# Designing a minibinder against a DUF4406 domain-containing protein

The binder covers a surface of its target, a DUF4406 domain-containing protein from Eubacteriales, where the edge of a β-sheet lies beside a helix. The edge strand offers backbone hydrogen bonds, nonpolar side chains line the space next to it, and charged residues ring the site.

Target sequence: MKRPVYLAGSIAKDPNYRVKFVRAEAALRKKGYNVLNPALLPEGLTRAEYMRICISMIDVAAAVFALPDAGESAGAQVELAYCRYIGKPVVELEEDRA

The starting minibinder, 87 residues long: SLYEELKKNPEALKEYFGLDDDASDEEIDAMLDIVDAYSESGLELDLKLFAKMGVNRVSMTVNGKRARFKYDPDTDKFKLKSVEKLQ

In silico complex, binder last:
Amino acid sequence: MKRPVYLAGSIAKDPNYRVKFVRAEAALRKKGYNVLNPALLPEGLTRAEYMRICISMIDVAAAVFALPDAGESAGAQVELAYCRYIGKPVVELEEDRA
Amino acid sequence: SLYEELKKNPEALKEYFGLDDDASDEEIDAMLDIVDAYSESGLELDLKLFAKMGVNRVSMTVNGKRARFKYDPDTDKFKLKSVEKLQ
Repeated sequence: MKRPVYLAGSIAKDPNYRVKFVRAEAALRKKGYNVLNPALLPEGLTRAEYMRICISMIDVAAAVFALPDAGESAGAQVELAYCRYIGKPVVELEEDRA
Repeated sequence: SLYEELKKNPEALKEYFGLDDDASDEEIDAMLDIVDAYSESGLELDLKLFAKMGVNRVSMTVNGKRARFKYDPDTDKFKLKSVEKLQ
């Protein structure tokens, strides 16, 4: 059984965040990955509550995939710093700037 | 498996990760670190997947090293651009 991957990216600043996370998850699932998607968490939690849940997802994930807008998200940057500290493999996806 | 072939075959490793023919030992070691880390997790990364996701630059960080790749439209492949040791 393949271990899941975690998606990191901006939620609070992107009104269409569900679309980008769902598209990324679908692409990964088509290639056989299992995905931990924080966009599926219920609304209404505090920042600390979301972070506690998301760090636990990262702990069990085999790798973290950072969406292109992760640099704009304070939460995602905390998650990536945690990954660097614990040695979690990270794939950072970047947009072309035309 | 894909990763067993990459570990046994330096030319396949260079082609898969888009390294030059005269790639340095440091670049080769960084790619082998990626192979080891993802092989152990049961993940087989497909660099073409990232192009299909509309991404033309990818960084992979494993074992304190960050490898940066850029999509080359002339060859329809990602090519390694740099490897950086993180402190």

All structures and binding outcomes here are computed predictions, not measurements. Each variant is made from the reference, the best design so far, and compared with it. Target residues are labelled as such; all others are the binder's.

## The strand pairing and its flanks

The first variant combines Tyr38→Val, Leu45→Glu, Val58→Met and Arg66→Lys. Tyr38, in helix 3, rests on target Ala63 and Pro89, and loop residue Leu45 on target Tyr33 and Phe65. Val58, in strand 1, touches target Leu93, while Arg66, in strand 2, forms a salt bridge with target Glu92. Predicted binding trails that of the reference by far. No reliable bound arrangement emerges. A charge on nonpolar surface may be costly, but no substitution can be singled out.

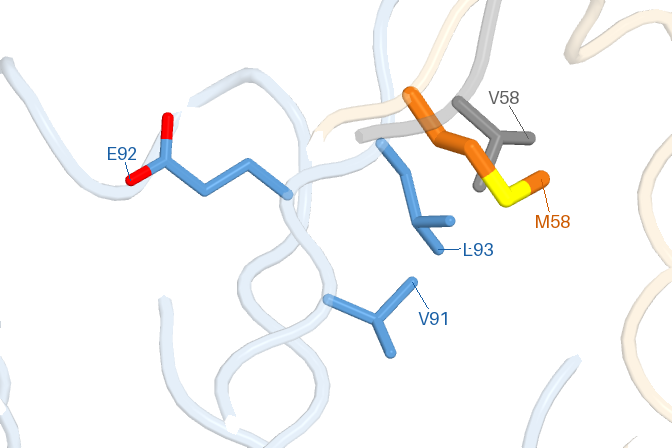
Val58→Met near target Val91, Glu92 and Leu93, with the old side chain gray, the new one orange and target residues blue. Dashes in these pictures mark polar contacts in a single prediction; some don't hold up in repeat predictions, and the text doesn't count them.

Asn56→Ser shortens a strand 1 residue that hydrogen-bonds to target Asp96. After this substitution, predicted affinity is lower. Serine keeps those bonds and pairs with the backbone of target Glu94, so local contacts do not explain the decline.

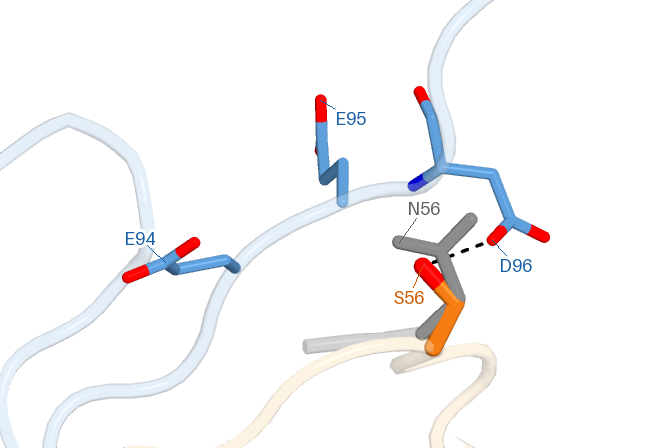
Asn56→Ser beside target Glu94, Glu95 and Asp96.

Ser41→Gln alters a helix 3 residue lying against target Ala62, while Leu45→His replaces the leucine on target Tyr33 and Phe65. This variant is a much weaker binder in the prediction. It cannot be placed with confidence, so crowding at 41 and added polarity at 45 are only possible causes.

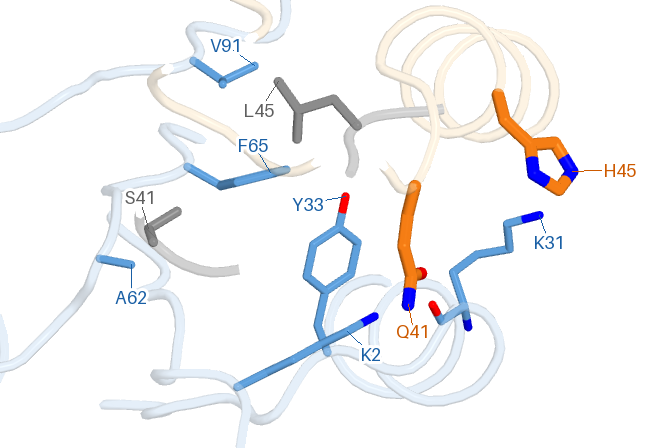
Ser41→Gln and Leu45→His laid onto the earlier design's pose, near target Tyr33, Ala62 and Phe65.

Leu45→His next accompanies Ala37→Leu, Tyr38→Trp and Glu44→Asp. Ala37 grazes target Pro89, where Tyr38 rests, and the Glu44 backbone hydrogen-bonds to target Tyr33. Computed binding falls far short of the reference. Leu37 reaches target Pro89, but Trp38 and His45 make no lasting contact, Asp44 only brushes target Tyr33, and Leu43 leaves target Val5 and Ala62. The helix and loop appear to seat poorly.

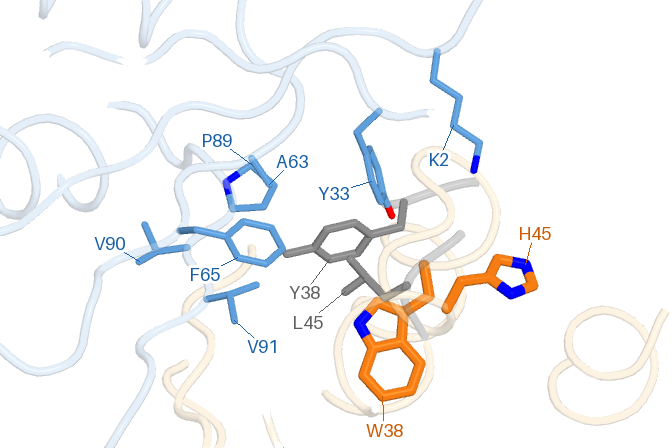
Tyr38→Trp and Leu45→His with target Tyr33, Ala63, Phe65 and Pro89.

Tyr3→Lys changes a helix 1 residue without steady target contact, and Met60→Ile a strand 1 residue that skims target Val90 and Val91. Afterward, modelled affinity is lower. Ile60 settles against target Val91, while Leu45 leaves target Tyr33. The cost could lie at either position, perhaps within the binder's own fold.

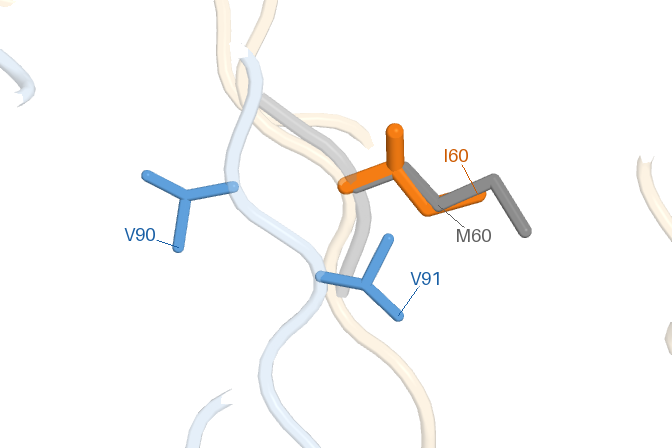
Met60→Ile beside target Val90 and Val91.

Met60→Phe alone puts a ring at that lightly touching position. The variant is predicted to be a weaker binder. Phe60 meets target Val91, but Tyr38 loses target Ala63, and Leu45 loses target Tyr33 and Phe65. The rigid ring may displace its neighbours.

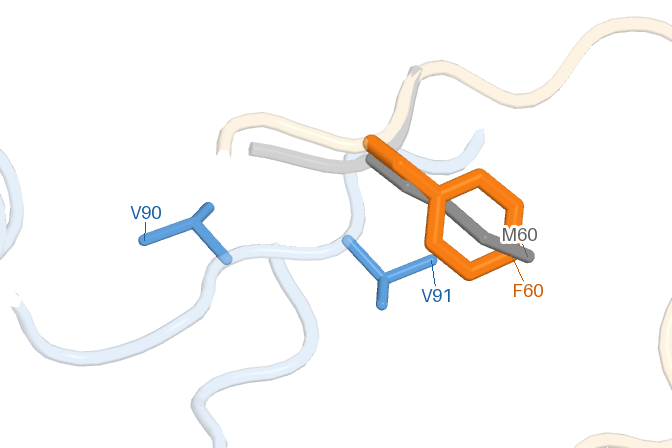
Met60→Phe beside target Val90 and Val91.

## Helix 4 and the loops around it

Leu49→Arg replaces a helix 4 residue nestled against target Ala27, Leu28 and Lys31. Predicted binding lags far behind the reference, still the starting design. Arg49 gives up that packing and brings its positive charge near target Lys31, which probably repels it.

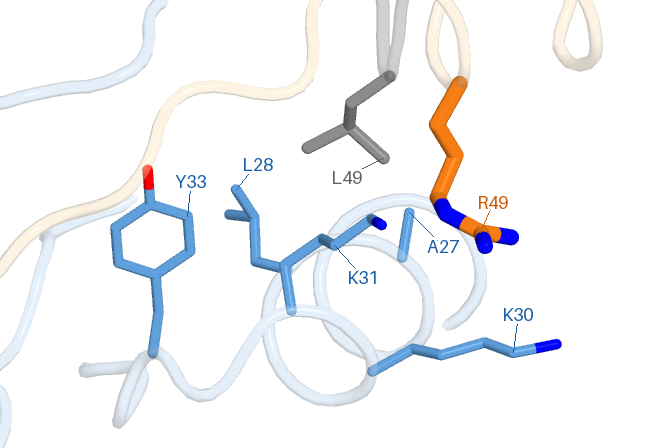
Leu49→Arg among target Ala27, Leu28, Lys31 and Tyr33.

Val55→Phe enlarges a loop residue touching target Leu93 and Glu94. After the substitution, predicted affinity is higher, and this variant becomes the reference. The ring keeps both contacts and reaches target Pro68, likely burying more nonpolar surface. Glu44 gains a salt bridge with target Lys2. Leu45 again loses target Tyr33 and Phe65, so that loss alone is a poor explanation for earlier declines.

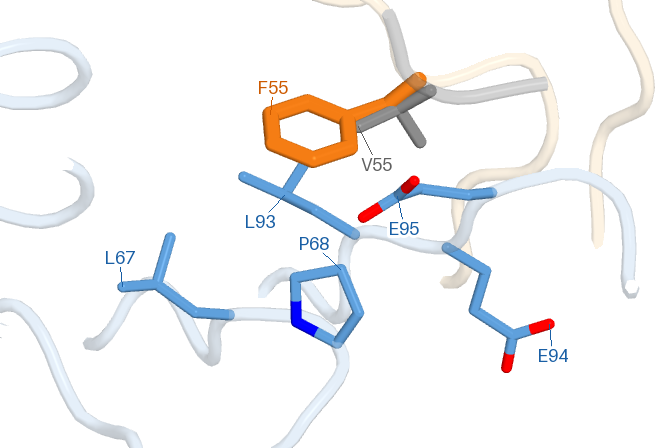
Val55→Phe with target Pro68, Leu93 and Glu94.

Asp46→Pro, Gly54→Ala, Met60→Leu and Leu86→Ile come together. Loop residue Asp46 forms a salt bridge with target Lys31, Met60 now rests on target Val91, and Gly54 and Leu86 graze target Glu95 and Arg84, respectively. The variant is a weaker predicted binder. Leu60 holds its contact, and Ala54 and Ile86 meet target Arg97 and Arg84, but the salt bridge disappears and helix 3 loses packing. Proline may constrain the loop unfavourably.

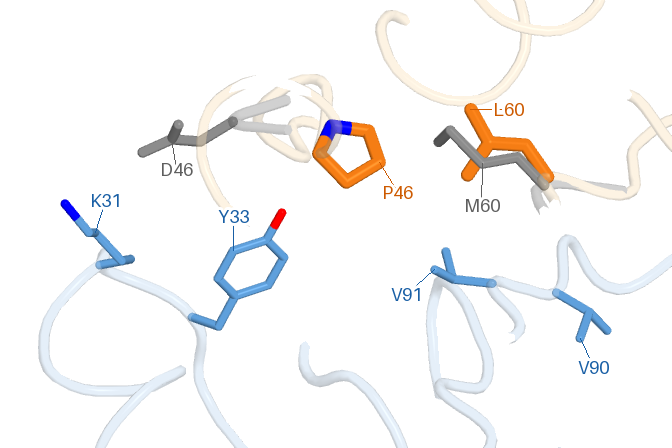
Asp46→Pro and Met60→Leu with target Lys31, Tyr33, Val90 and Val91.

Leu43→Tyr changes a loop residue lying on target Val5, Tyr33 and Ala62. Modelled binding resembles that of the reference, which stays. Tyrosine lies along target Lys2, Arg3 and Tyr33 and hydrogen-bonds to the backbone of target Arg3 and Asn34. These gains seem to offset the lost nonpolar contacts.

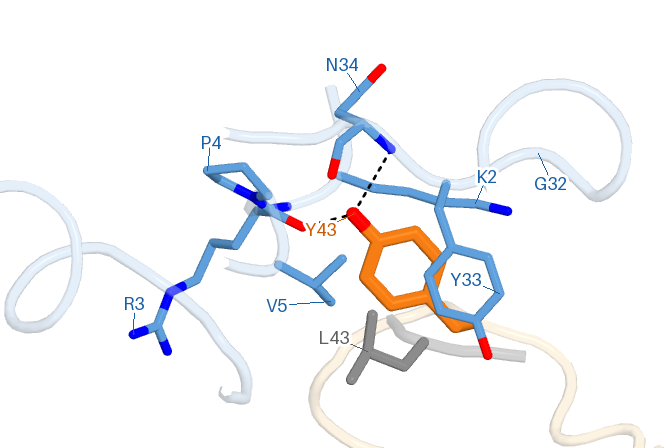
Leu43→Tyr among target Lys2, Arg3, Val5, Tyr33 and Asn34.

Another variant joins Asp46→Trp, Met53→Tyr, Asn56→Thr and Val58→Lys. Asp46 pairs with target Lys31, Met53 in helix 4 covers target Ala24 and Ala27, Asn56 bonds to target Glu94 and Asp96, and Val58 touches target Leu93. With these substitutions, expected affinity is far lower. No dependable complex is available to explain why, though added bulk and a lysine facing nonpolar surface are plausible causes.

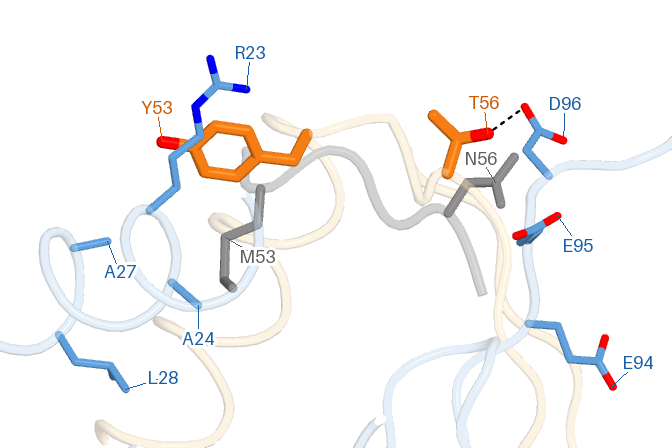
Asn56→Thr and Met53→Tyr with target Ala24, Ala27, Glu94 and Asp96.

Leu49→Ser shrinks a residue resting on target Lys31, and Leu86→Tyr replaces one that skims target Arg84. The pair yields a weaker binder in the model. Ser49 still touches target Lys31, Tyr86 finds no stable partner, and Met53 loses target Ala24. As with arginine, losing nonpolar character at 49 may be the problem.

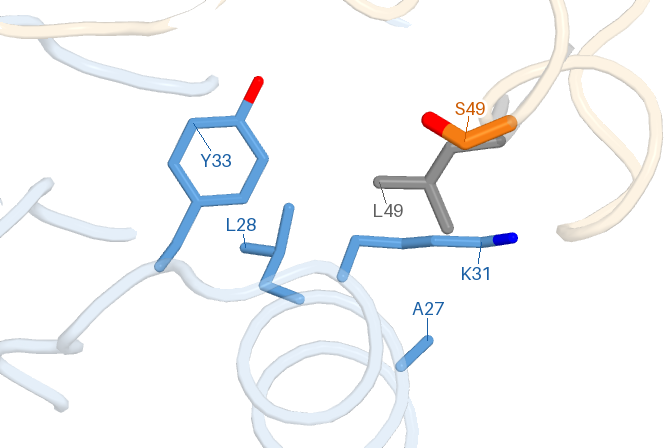
Leu49→Ser near target Ala27, Leu28, Lys31 and Tyr33.

## Helix 3 and the sheet edge

Phe17→Tyr adds a hydroxyl in helix 2, with no steady target contact there, while Tyr38→Phe removes one from the ring on target Ala63 and Pro89. Predicted binding surpasses that of the reference, and both substitutions carry forward. Phe38 sits on target Pro89 and Val91, Leu45 regains target Phe65, and Asp46 loses its salt bridge. Tyr17 stays out of contact, so a better nonpolar fit at 38 is the likelier cause, though it is not isolated.

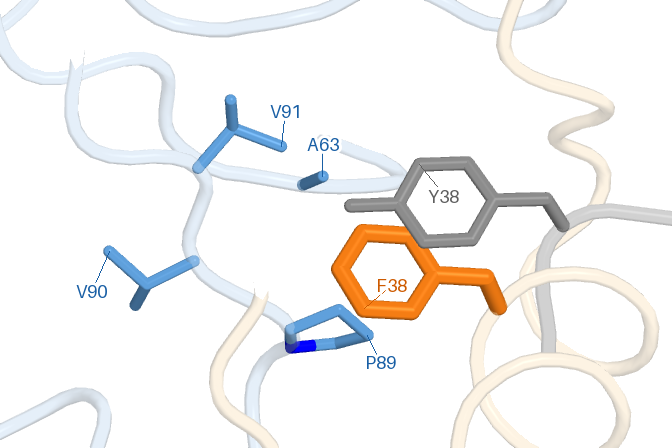
Tyr38→Phe with target Ala63, Pro89 and Val91.

Thr61→Val alters a strand 1 residue whose backbone pairs with target Val90. Afterward, computed affinity is about the same, and the reference stands. Valine keeps the bond and adds contact with target Val90 and Glu92, suggesting that the threonine hydroxyl is dispensable.

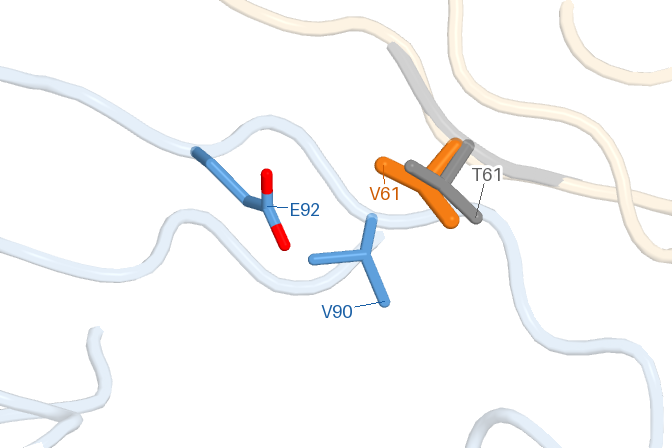
Thr61→Val beside target Val90 and Glu92.

Thr61→Asn changes the same position alongside Ser41→Ala, Phe55→Val and Asn56→Phe. Ser41 hydrogen-bonds to target Arg3 and Ala62, Phe55 spans target Pro68 and Leu93 through Glu95, and Asn56 bonds to target Glu94 and Asp96. This variant is expected to be a weaker binder. Asn61 adds a hydrogen bond to target Glu92, but positions 41 and 56 lose theirs, and Val55 touches only target Leu93. Undoing the earlier gain at 55 probably contributes.

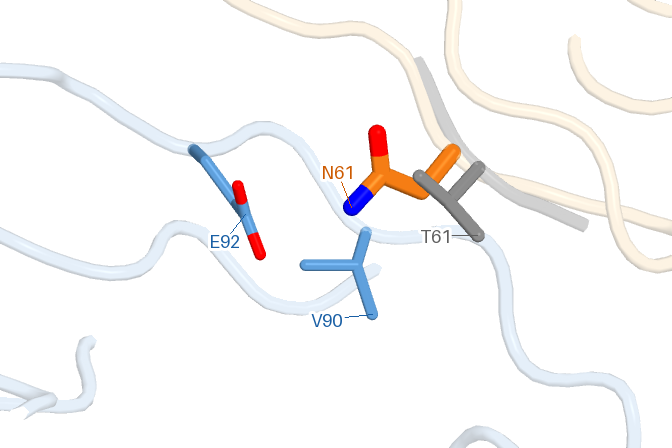
Thr61→Asn beside target Val90 and Glu92.

Ser41→Glu, Leu49→Met, Met60→Leu and Thr61→Val follow. Ser41 bonds to target Arg3 and Ala62, Leu49 touches target Lys31 and Tyr33, and Met60 grazes target Val90, the backbone partner of Thr61. Modelled binding exceeds that of the reference, and all four are kept. Glu41 forms a salt bridge with target Arg3, while Met49 reaches target Leu28, Leu60 target Val91, and Val61 target Glu92. The charge pair is an attractive explanation, but the credit may be shared.

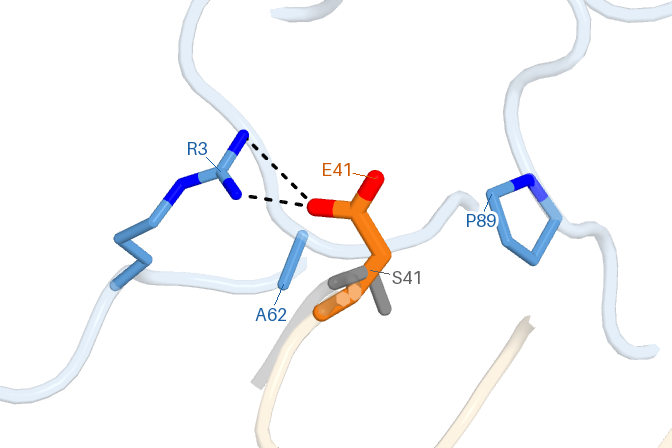
Ser41→Glu with target Arg3, Ala62 and Pro89.

Ser59→Pro changes the middle of strand 1, where the backbone pairs with target Glu92. After this substitution, predicted affinity is far lower. No trustworthy placement results. Proline lacks an amide hydrogen and restricts backbone shape, so it probably breaks the strand pairing.

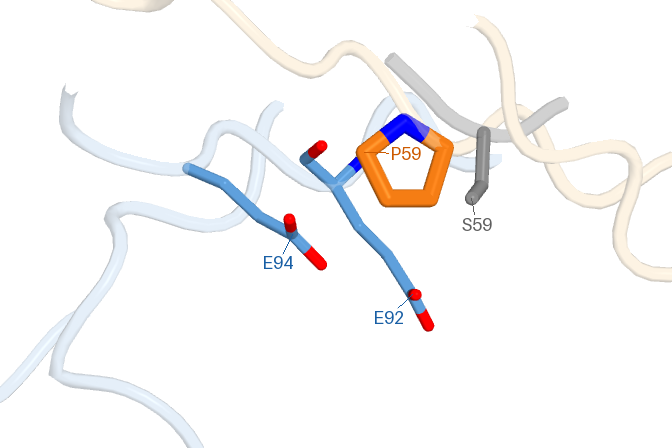
Ser59→Pro near target Glu92 and Glu94.

## The positively charged rim

Ala37→Leu enlarges a residue brushing target Pro89, and Glu41→Gln neutralizes the partner of target Arg3. The variant is a weaker binder by prediction. Leu37 still only grazes the proline, and Gln41 trades the salt bridge for a hydrogen bond. This fits a benefit from negative charge at 41, although Leu37 could also be responsible.

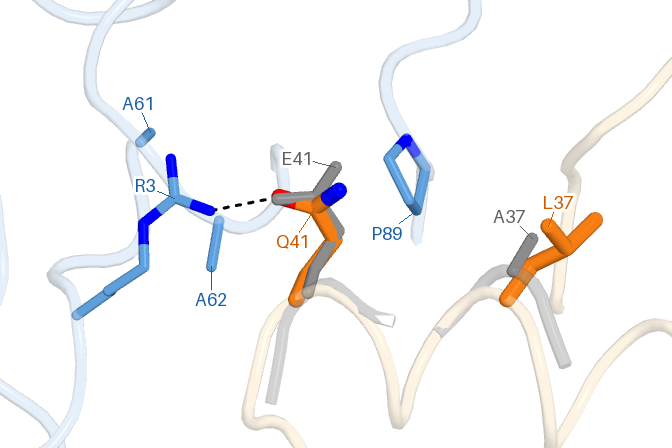
Glu41→Gln and Ala37→Leu with target Arg3, Ala62 and Pro89.

Met49→Leu reverts the residue lying on target Leu28, Lys31 and Tyr33. Predicted binding is close to that of the reference, which retains methionine. Leucine loses only target Leu28, suggesting that methionine contributes little to the earlier combined gain.

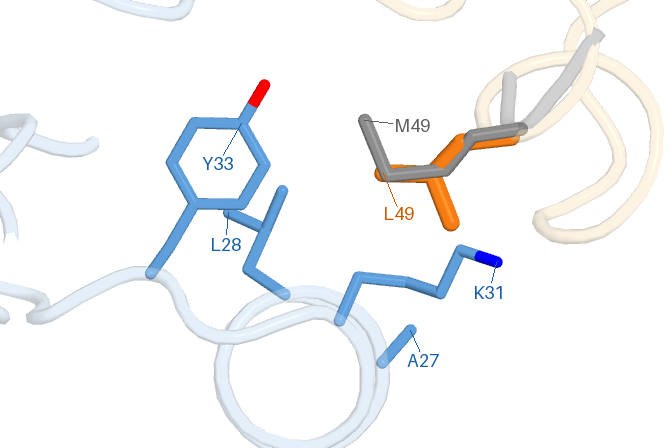
Met49→Leu among target Leu28, Lys31 and Tyr33.

## The whole interface

The best design carries Phe17→Tyr, Tyr38→Phe, Ser41→Glu, Leu49→Met, Val55→Phe, Met60→Leu and Thr61→Val. It is predicted to bind far better than the start, with a confidently modelled interface.

Its sequence: SLYEELKKNPEALKEYYGLDDDASDEEIDAMLDIVDAFSEEGLELDLKMFAKMGFNRVSLVVNGKRARFKYDPDTDKFKLKSVEKLQ

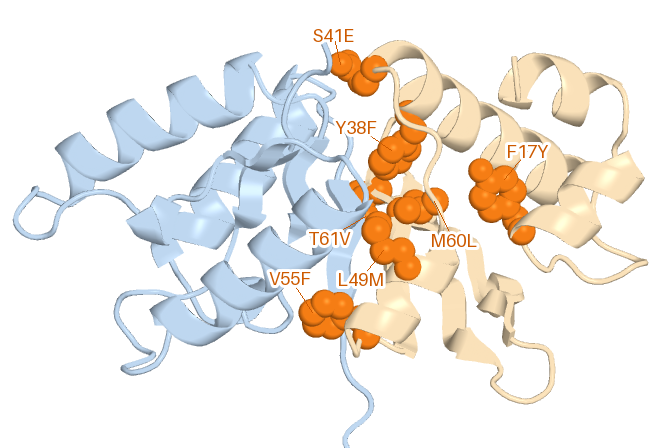
The final complex, with the target pale blue, the binder pale orange and side chains that differ from the start as orange spheres.

The predictions favor a binder strand, residues 56 to 61, that pairs with the backbone of target Val90, Glu92 and Glu94. Asparagine is preferred at 56, and Arg57 and Arg66 form salt bridges with those target glutamates.

Beside the strand, they favor nonpolar coverage: phenylalanine at 55 reaching target Pro68, probably phenylalanine at 38 over target Pro89 and Val91, and leucine or methionine at 49 against the target helix. Phe50, Met53, Val58 and Leu60 complete this layer, though their individual contributions are untested. At the rim, glutamate at 41 appears to suit target Arg3, while positions 43 and 61 tolerate some change.

The predictions disfavor proline within the pairing strand, positive charge at 49 and phenylalanine at 60. Less certainly, since the evidence comes from combined substitutions, they also disfavor valine or tryptophan at 38 and polar residues at 45.